Edits to a minibinder against an Actinoplanes DUF7674 family protein

Target, a DUF7674 family protein from Actinoplanes (possibly one domain of it): MSDYVPSPVAVAAMRRLVASVAGTGPILEEHVNDNDEVLPHLLIADLRRWFVDAVVAGNARGVTDFLAAIEVLYASEDPDTRNVMEVSFMEDLLALPDANEQAAIEVLQLRAGPRTREGLIATYTYLHPPGDEARPAS

Starting binder, 69 residues: RSRLSAYEERLFTLLRVAERQGPFSPEVQRAMERVDRFVERESDEDDLSPDERRQLALMRRLGREVRRQ

In silico complex, binder last:
């Protein structure tokens, strides 16, 4: 049995994201029903999938609101909140994206706020470090 | 603040999910694949500190525990 307790600040940040993006409430509701608590690294994965679906469906308001909400999370002074965004939102999106995820990445590149864009660049650089070129023969 | 801490939190999250839903969930399987890839990538670094080696060993043990649920 795990003694792990999610960061309360990161939990609050996840709830604020959901509160600011119409249509994501059922995702939070299902998450809590399944897990009996908010687990930020898991919830953000569902919200990331919602964002990808919103881009593909042409949900312009949902996309705009989601971009504004994640900009706040990327601007957070709380490192646990930023870690959730870096690893469980952005890295998962950028690692081996399918066609729908590629469309969402293009939206981020064109329309994300400055802190989100910094996060995209930092995660891309982590995956493709310039001083340690990709291992071509591996 | 390192990616090791973030992925460790992710593993603890997956353990809690596996305790309730079992390790066969497609969501747990996909998340574990990314953790495995991360651990493999970090384990290949030649200049790991002793603390980093211990964290990676712990993460491997936690990953086995997730699958055992």
């Amino acid at each position: 049995m795990s003694d792990y307790v999610p960061s309360p600040v990161a939990v609050a940040a996840m709830r604020r994201l959901v509160a600011s993006v119409a249509g994501t409430g059922p995702i939070l509701e299902e998450h809590v029903n399944d897990n009996d608590e908010v687990l930020p690294h898991l919830l953000i994965a569902d919200l990331r999938r919602w964002f990808v679906d919103a881009v593909v469906a042409g949900n312009a308001r949902g996309v705009t609101d989601f971009l504004a909400a994640i900009e706040v999370l990327y601007a957070s002074e709380d490192p646990d909140t930023r870690n959730v965004m870096e690893v469980s939102f952005m890295e998962d999106l950028l690692a081996l994206p399918d066609a729908n995820e590629q469309a969402a990445i293009e939206v981020l590149q064109l329309r994300a706020g400055p802190r989100t864009r910094e996060g995209l660049i930092a995660t891309y650089t982590y995956l493709h470090p310039p001083g340690d070129e990709a291992r071509p023969a591996s | 603040r390192s990616r090791l801490s973030a992925y460790e939190e992710r593993l603890f999250t997956l353990l809690r999910v596996a305790e309730r839903q079992g390790p066969f969930s497609p969501e747990v399987q996909r998340a574990m694949e990314r953790v495995d890839r991360f651990v493999e990538r970090e384990s290949d670094e030649d200049d790991l500190s002793p603390d980093e080696r211990r964290q990676l060993a712990l993460m491997r043990r936690l990953g086995r525990e997730v699958r055992r649920q």

The site was mostly helical. The binder's first helix lay against target Asn83, Val87, Glu91, Asp92 and His41, and reached the loop residues Tyr4, Glu37 and Leu39. Its second helix faced target Asp46, Arg49, Asp92 and Tyr126. All structures and binding outcomes here were estimated by computation, and none was measured.

Each variant was compared with its parent, the best design up to that point. Edited positions always belong to the binder.

Leu4Ile was predicted to be harmless. Neither side chain made steady contact with the target from this first-helix position, so the swap probably mattered little. The parent was kept.

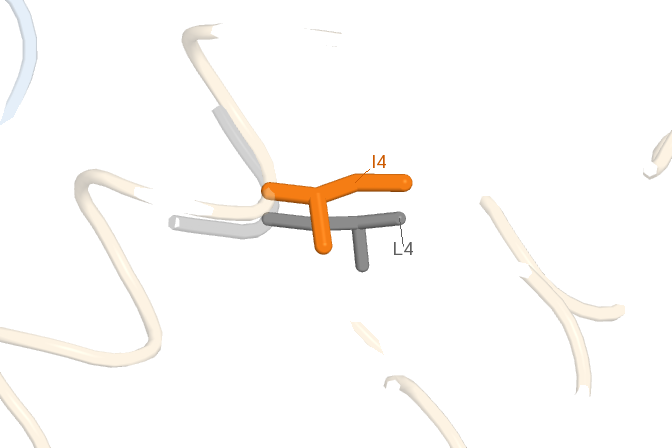
Leu4Ile, with the old side chain gray and the new one orange; target residues, blue in these close-ups, are too distant to appear here. Only one of the repeated predictions is pictured each time, with dashes for its possible hydrogen bonds; a bond that most other predictions lack is treated as absent in the text.

Tyr7Arg was expected to give a much weaker binder. In the first helix, Tyr7 had rested against target Val87 and Glu91 and hydrogen-bonded to the latter. The variant could not be placed reliably. Arginine can pair with glutamate, but probably could not replace the ring's fit against the valine.

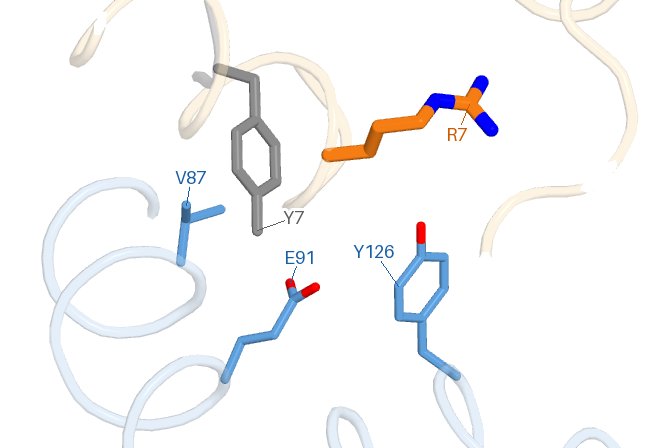
Tyr7Arg overlaid on the parent's pose, with target Val87, Glu91 and Tyr126.

Together, Tyr7His, Glu9Asp and Arg10Tyr were predicted to be harmful. They shrank the ring over target Val87, shortened the side chain bonded to target His41, and removed a salt bridge to target Asp92. The binding geometry became uncertain, and no single edit could be blamed.

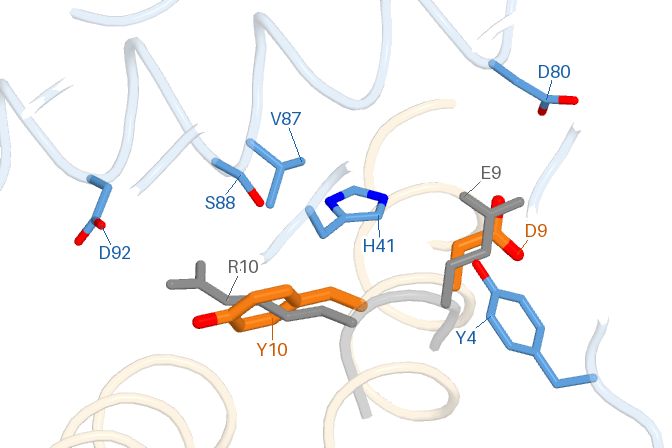
Arg10Tyr and Glu9Asp near target Tyr4, His41, Asp80 and Asp92.

Arg1Met, Glu19Arg and Arg41Phe left predicted binding about the same. Positions 1 and 19 were marginal before and after. In the second helix, Arg41 had touched target Tyr126 and bonded to its backbone, whereas Phe41 found no steady partner. The binder also adopted a different pose, complicating the comparison, and the parent stayed.

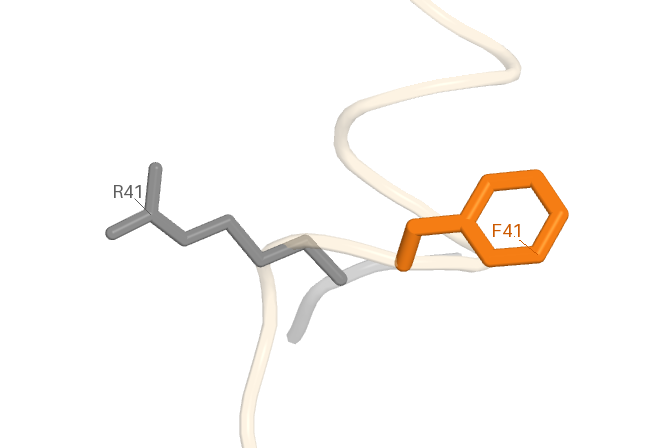
Arg41Phe, with the old binder overlaid on the new pose and no target residue in range.

Arg1Phe was predicted to be helpful. At the binder's N-terminus, arginine had only grazed target Pro79 and Asn83. Phenylalanine settled against target Asn83, Glu86 and Val87, and binder Arg10 gained contact with target His41. The flat ring probably covered this helix surface better than a flexible, charged chain. This variant became the parent.

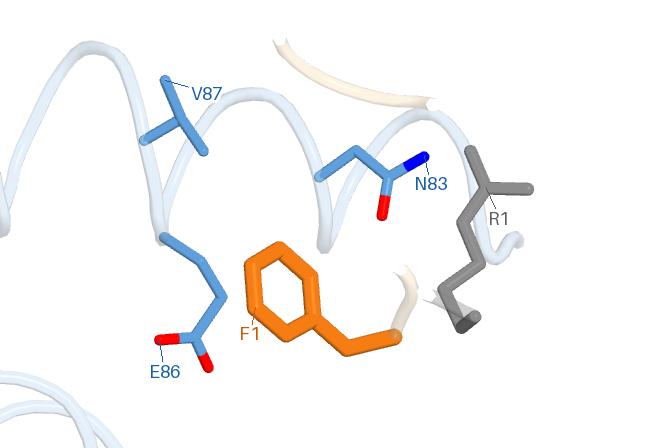
Arg1Phe beside target Asn83, Glu86 and Val87, with the old binder overlaid on the new pose.

Combining Glu9Ile with Arg34Glu was expected to weaken binding greatly, and no dependable pose emerged. Isoleucine could not keep Glu9's hydrogen bond to target His41. In the second helix, Arg34 had formed a salt bridge with target Asp92, which glutamate would tend to repel. Either change could have been responsible.

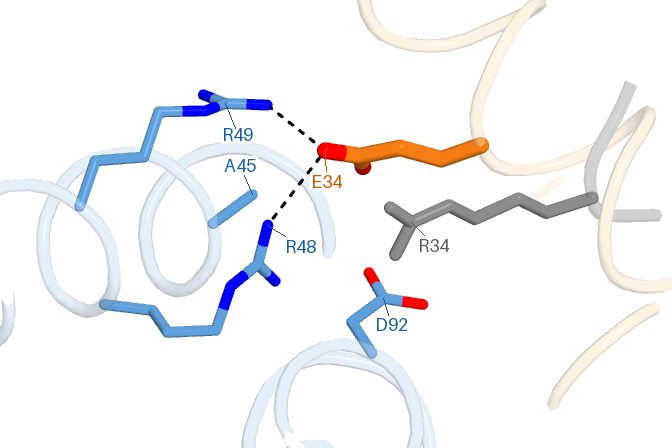
Arg34Glu among target Ala45, Arg48, Arg49 and Asp92.

Phe1His with Ala6Tyr was predicted to be very harmful. Both original residues had touched target Asn83 and Val87. Histidine offers a less hydrophobic ring, and tyrosine may have been too bulky for the alanine's space, but the variant's placement was too uncertain to tell.

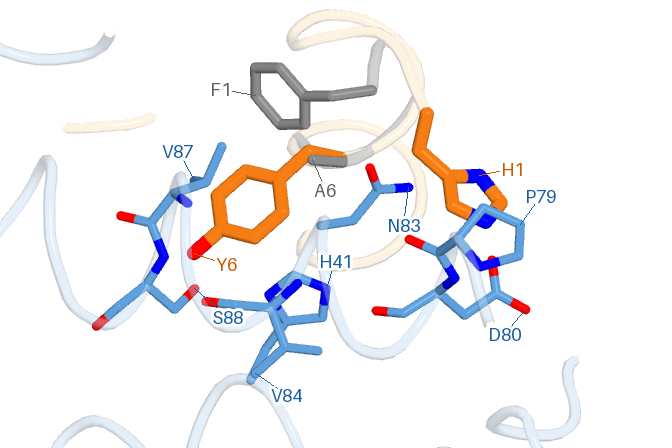
Ala6Tyr and Phe1His overlaid on the parent's pose, near target Asn83, Val84 and Val87.

A much weaker binder was expected from Arg3Tyr. Early in the first helix, Arg3 had formed a salt bridge with target Glu91 while lying against target Tyr126. The variant had no well-defined pose, suggesting that a neutral ring could not substitute for the charge and reach of arginine.

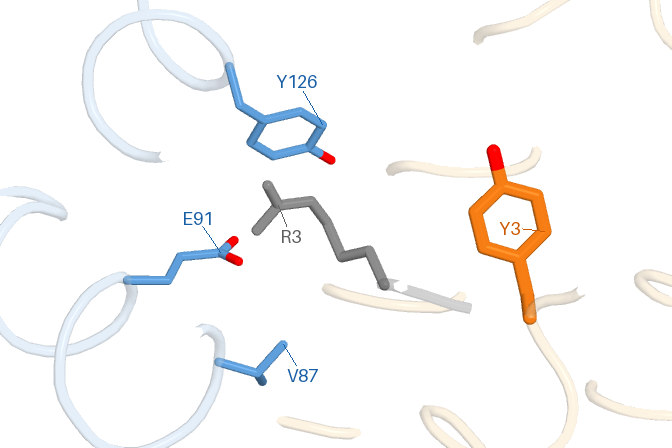
Arg3Tyr overlaid on the parent's pose, with target Val87, Glu91 and Tyr126.

Ser2Val and Leu14Asn were together predicted to be very harmful, leaving the complex poorly defined. Ser2 had only brushed target Asn83 and Leu14 had no steady partner, so the contacts did not explain this. Asparagine, a poor helix former, may have unsettled the binder's first helix.

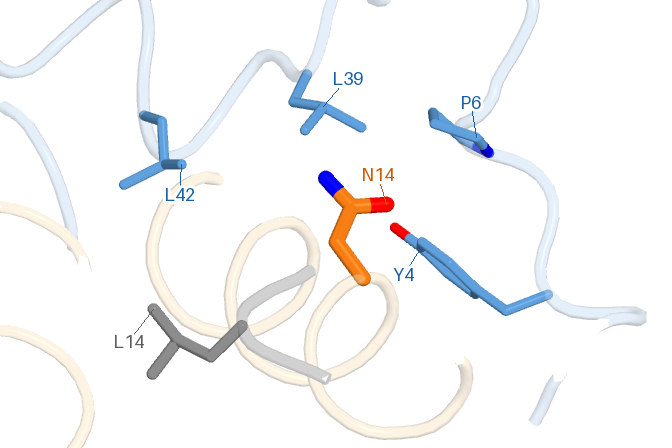
Leu14Asn overlaid on the parent's pose, near target Tyr4, Pro6, Leu39 and Leu42.

The first-helix set Glu9Leu, Phe12Gln and Thr13Ile was expected to give a weaker binder. Leu9 touched target Tyr4 but lacked glutamate's bond to His41. Gln12 traded contacts with target Met1 and Tyr4 for a backbone hydrogen bond to Ser2, and Ile13 met target Tyr4, His41 and Leu42 instead of Leu39. Binder Arg41 also lost target Tyr126. This variant alone could not separate these effects.

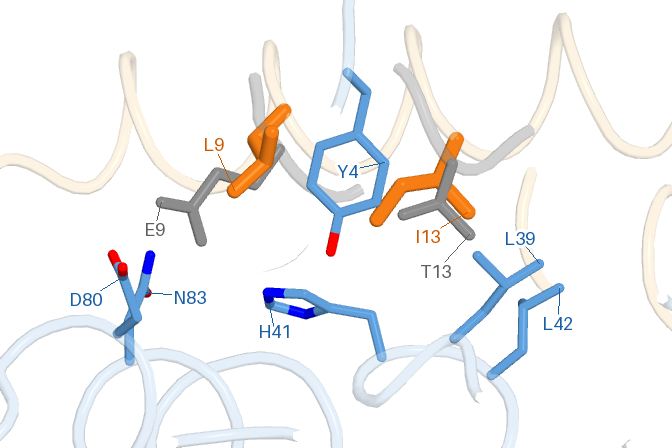
Thr13Ile and Glu9Leu with target Tyr4, Leu39, His41 and Leu42.

Phe1Tyr, Gln21Arg and Phe38Trp were predicted to do considerable harm, and their arrangement on the target was unclear. They added a hydroxyl to the ring by target Val87, replaced a hydrogen-bond partner of target Asn35, and enlarged a residue that had only skimmed target Tyr126. The cause remained unresolved.

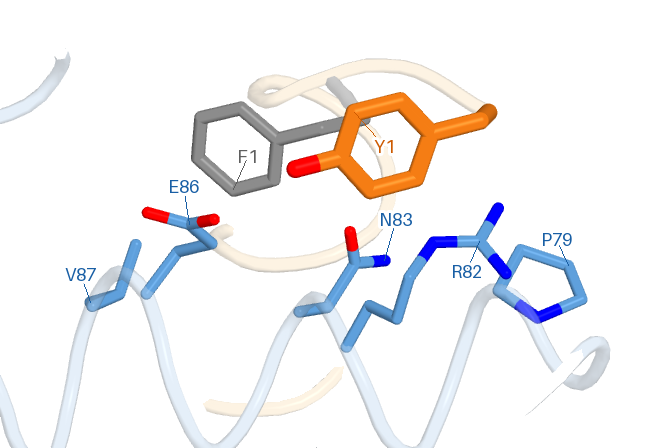
Phe1Tyr overlaid on the parent's pose, near target Asn83, Glu86 and Val87.

Glu27Gln was expected to make a stronger binder. Glu27, in the second helix, had sat close to the like charge of target Asp46. Glutamine kept the size without the charge and touched target Leu42, while binder Glu9 gained a hydrogen bond to target Asn83. Relief of repulsion was the likely reason, and the edit was carried forward.

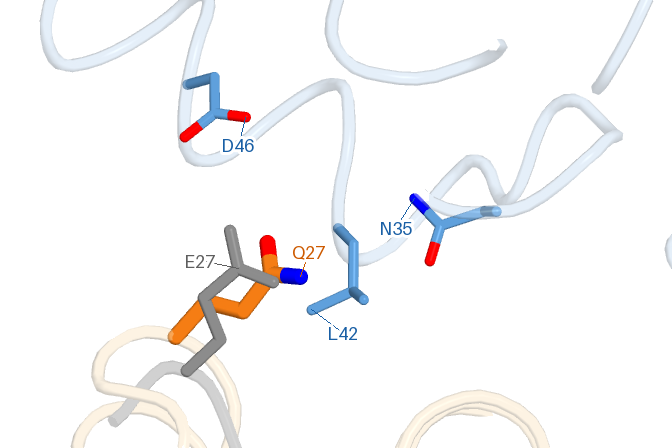
Glu27Gln with target Asn35, Leu42 and Asp46.

Arg3Tyr, Glu9Leu and Gln27Asp were jointly predicted to be very harmful, with no trustworthy pose. They removed the salt bridge to target Glu91 and the bonds to target His41 and Asn83, and returned an acid to the neighborhood of Asp46. Arg3Tyr alone had already caused a large predicted loss, so this said little about the others.

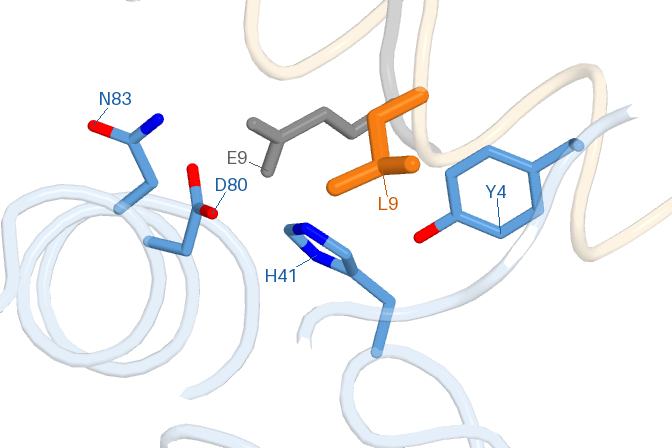
Glu9Leu overlaid on the parent's pose, with target Tyr4, His41, Asp80 and Asn83.

Phe12Gln with Glu45Arg was predicted to be helpful, and both entered the parent. Gln12 touched target Tyr4 just as phenylalanine had, and loop position 45 had no steady partner either way, so contacts did not account for the gain. A more positive binder might suit this acidic target, but neither edit was tested alone.

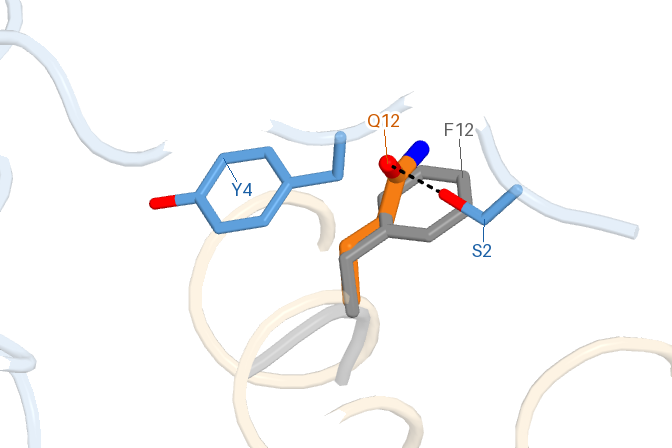
Phe12Gln beside target Ser2 and Tyr4.

Leu15Ala, Gln21Ser and Arg41Trp were collectively predicted to be harmless. The shorter side chains gave up contact with target Met1 and hydrogen bonds to target Asp34 and Asn35. Trp41 left target Tyr126 and Leu127 for Arg135 and Pro136, while binder Arg34 gained a salt bridge to target Glu91. Gains may have offset losses, and the parent was unchanged.

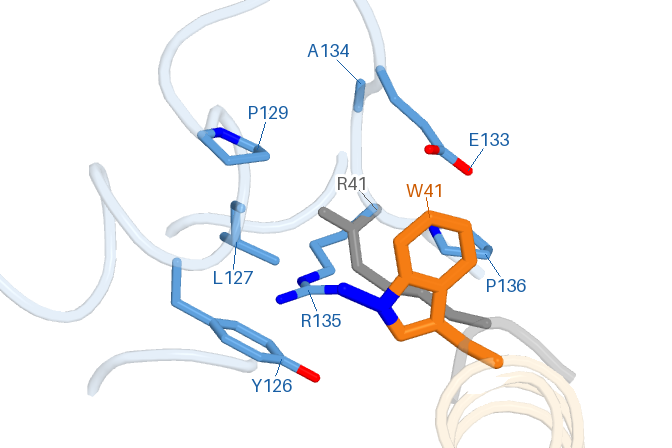
Arg41Trp near target Tyr126, Leu127, Arg135 and Pro136.

On its own, Glu9Leu was expected to produce a far weaker binder. Glu9 had hydrogen-bonded to target His41 and Asn83, whereas leucine merely touched target Tyr4. Polar bonding here apparently outweighed the cost of sitting near the like charge of target Asp80.

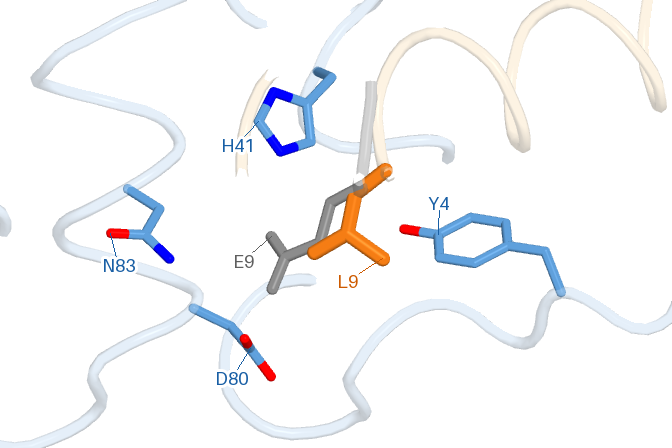
Glu9Leu with target Tyr4, His41, Asp80 and Asn83.

Ala6Thr, Thr13Ile and Arg16Ala were predicted to be helpful as a group, and became part of the parent. Thr6 kept contact with target Val87 but not Asn83. Ile13 kept target Leu42 and exchanged Leu39 for Tyr4 and His41. Ala16 gave up a salt bridge to target Glu37 and a bond to Tyr4's backbone, and binder Glu9 switched its hydrogen bonding to Tyr4. Better hydrophobic filling at position 13 was a plausible explanation, though it was not isolated.

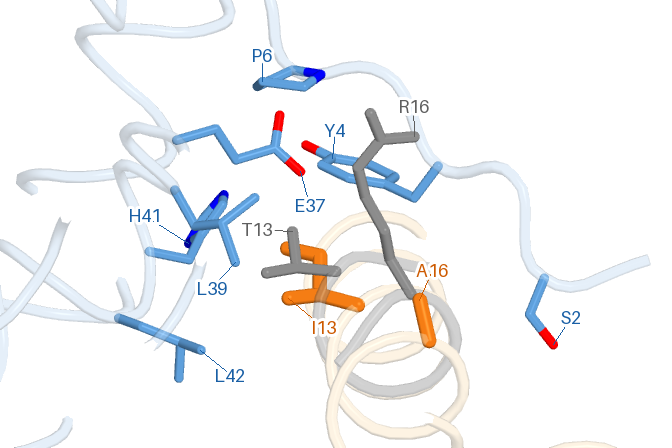
Thr13Ile and Arg16Ala near target Tyr4, Glu37, His41 and Leu42.

Arg41Phe alone was predicted to be very harmful. In this parent, Arg41 formed a salt bridge with target Glu91 and touched Tyr126. Phenylalanine instead met target Leu96, Leu127 and His128, and binder Phe1 and Arg10 lost contact with target Glu86 and Val87, respectively. The earlier aromatic swaps here came with other edits, in parents without that salt bridge, which may explain why they were tolerated.

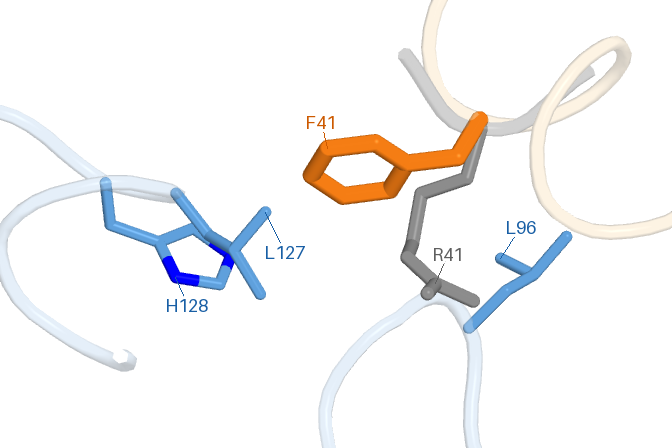
Arg41Phe by target Leu96, Leu127 and His128, with the old binder overlaid on the new pose.

The best design carried Arg1Phe, Ala6Thr, Phe12Gln, Thr13Ile, Arg16Ala, Glu27Gln and Glu45Arg. It had a confidently modelled interface and was expected to be a much stronger binder than the start.

Final binder: FSRLSTYEERLQILLAVAERQGPFSPQVQRAMERVDRFVERESDRDDLSPDERRQLALMRRLGREVRRQ

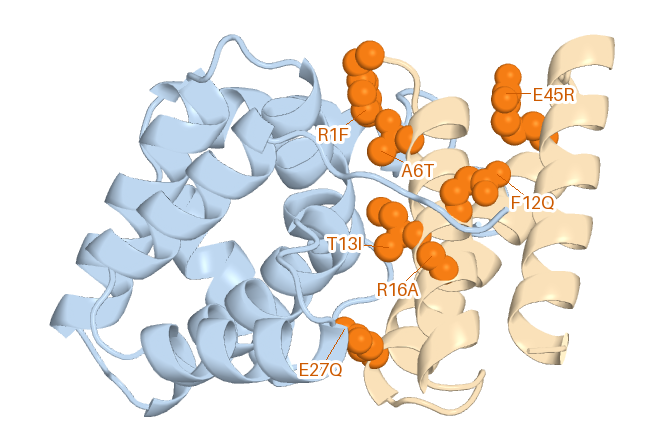
The final complex, with the target pale blue, the binder pale orange and side chains that differ from the start as orange spheres.

For this target, the predictions favored aromatic cover around target Val87 from binder Phe1 and Tyr7, and positive charge toward target Glu91 from binder Arg3 and, in the final setting, Arg41. They also favored a hydrogen-bonding glutamate at binder position 9 and a neutral glutamine at 27, near target Asp46. Support was less direct, coming only from combined edits, for arginines at binder positions 10 and 34 by target Asp92, a small residue at 6, and isoleucine at 13 against target Tyr4, His41 and Leu42. The predictions argued against replacing the arginines paired with Glu91 by rings, trading Tyr7 for arginine, making position 9 hydrophobic, or putting an acid at 27.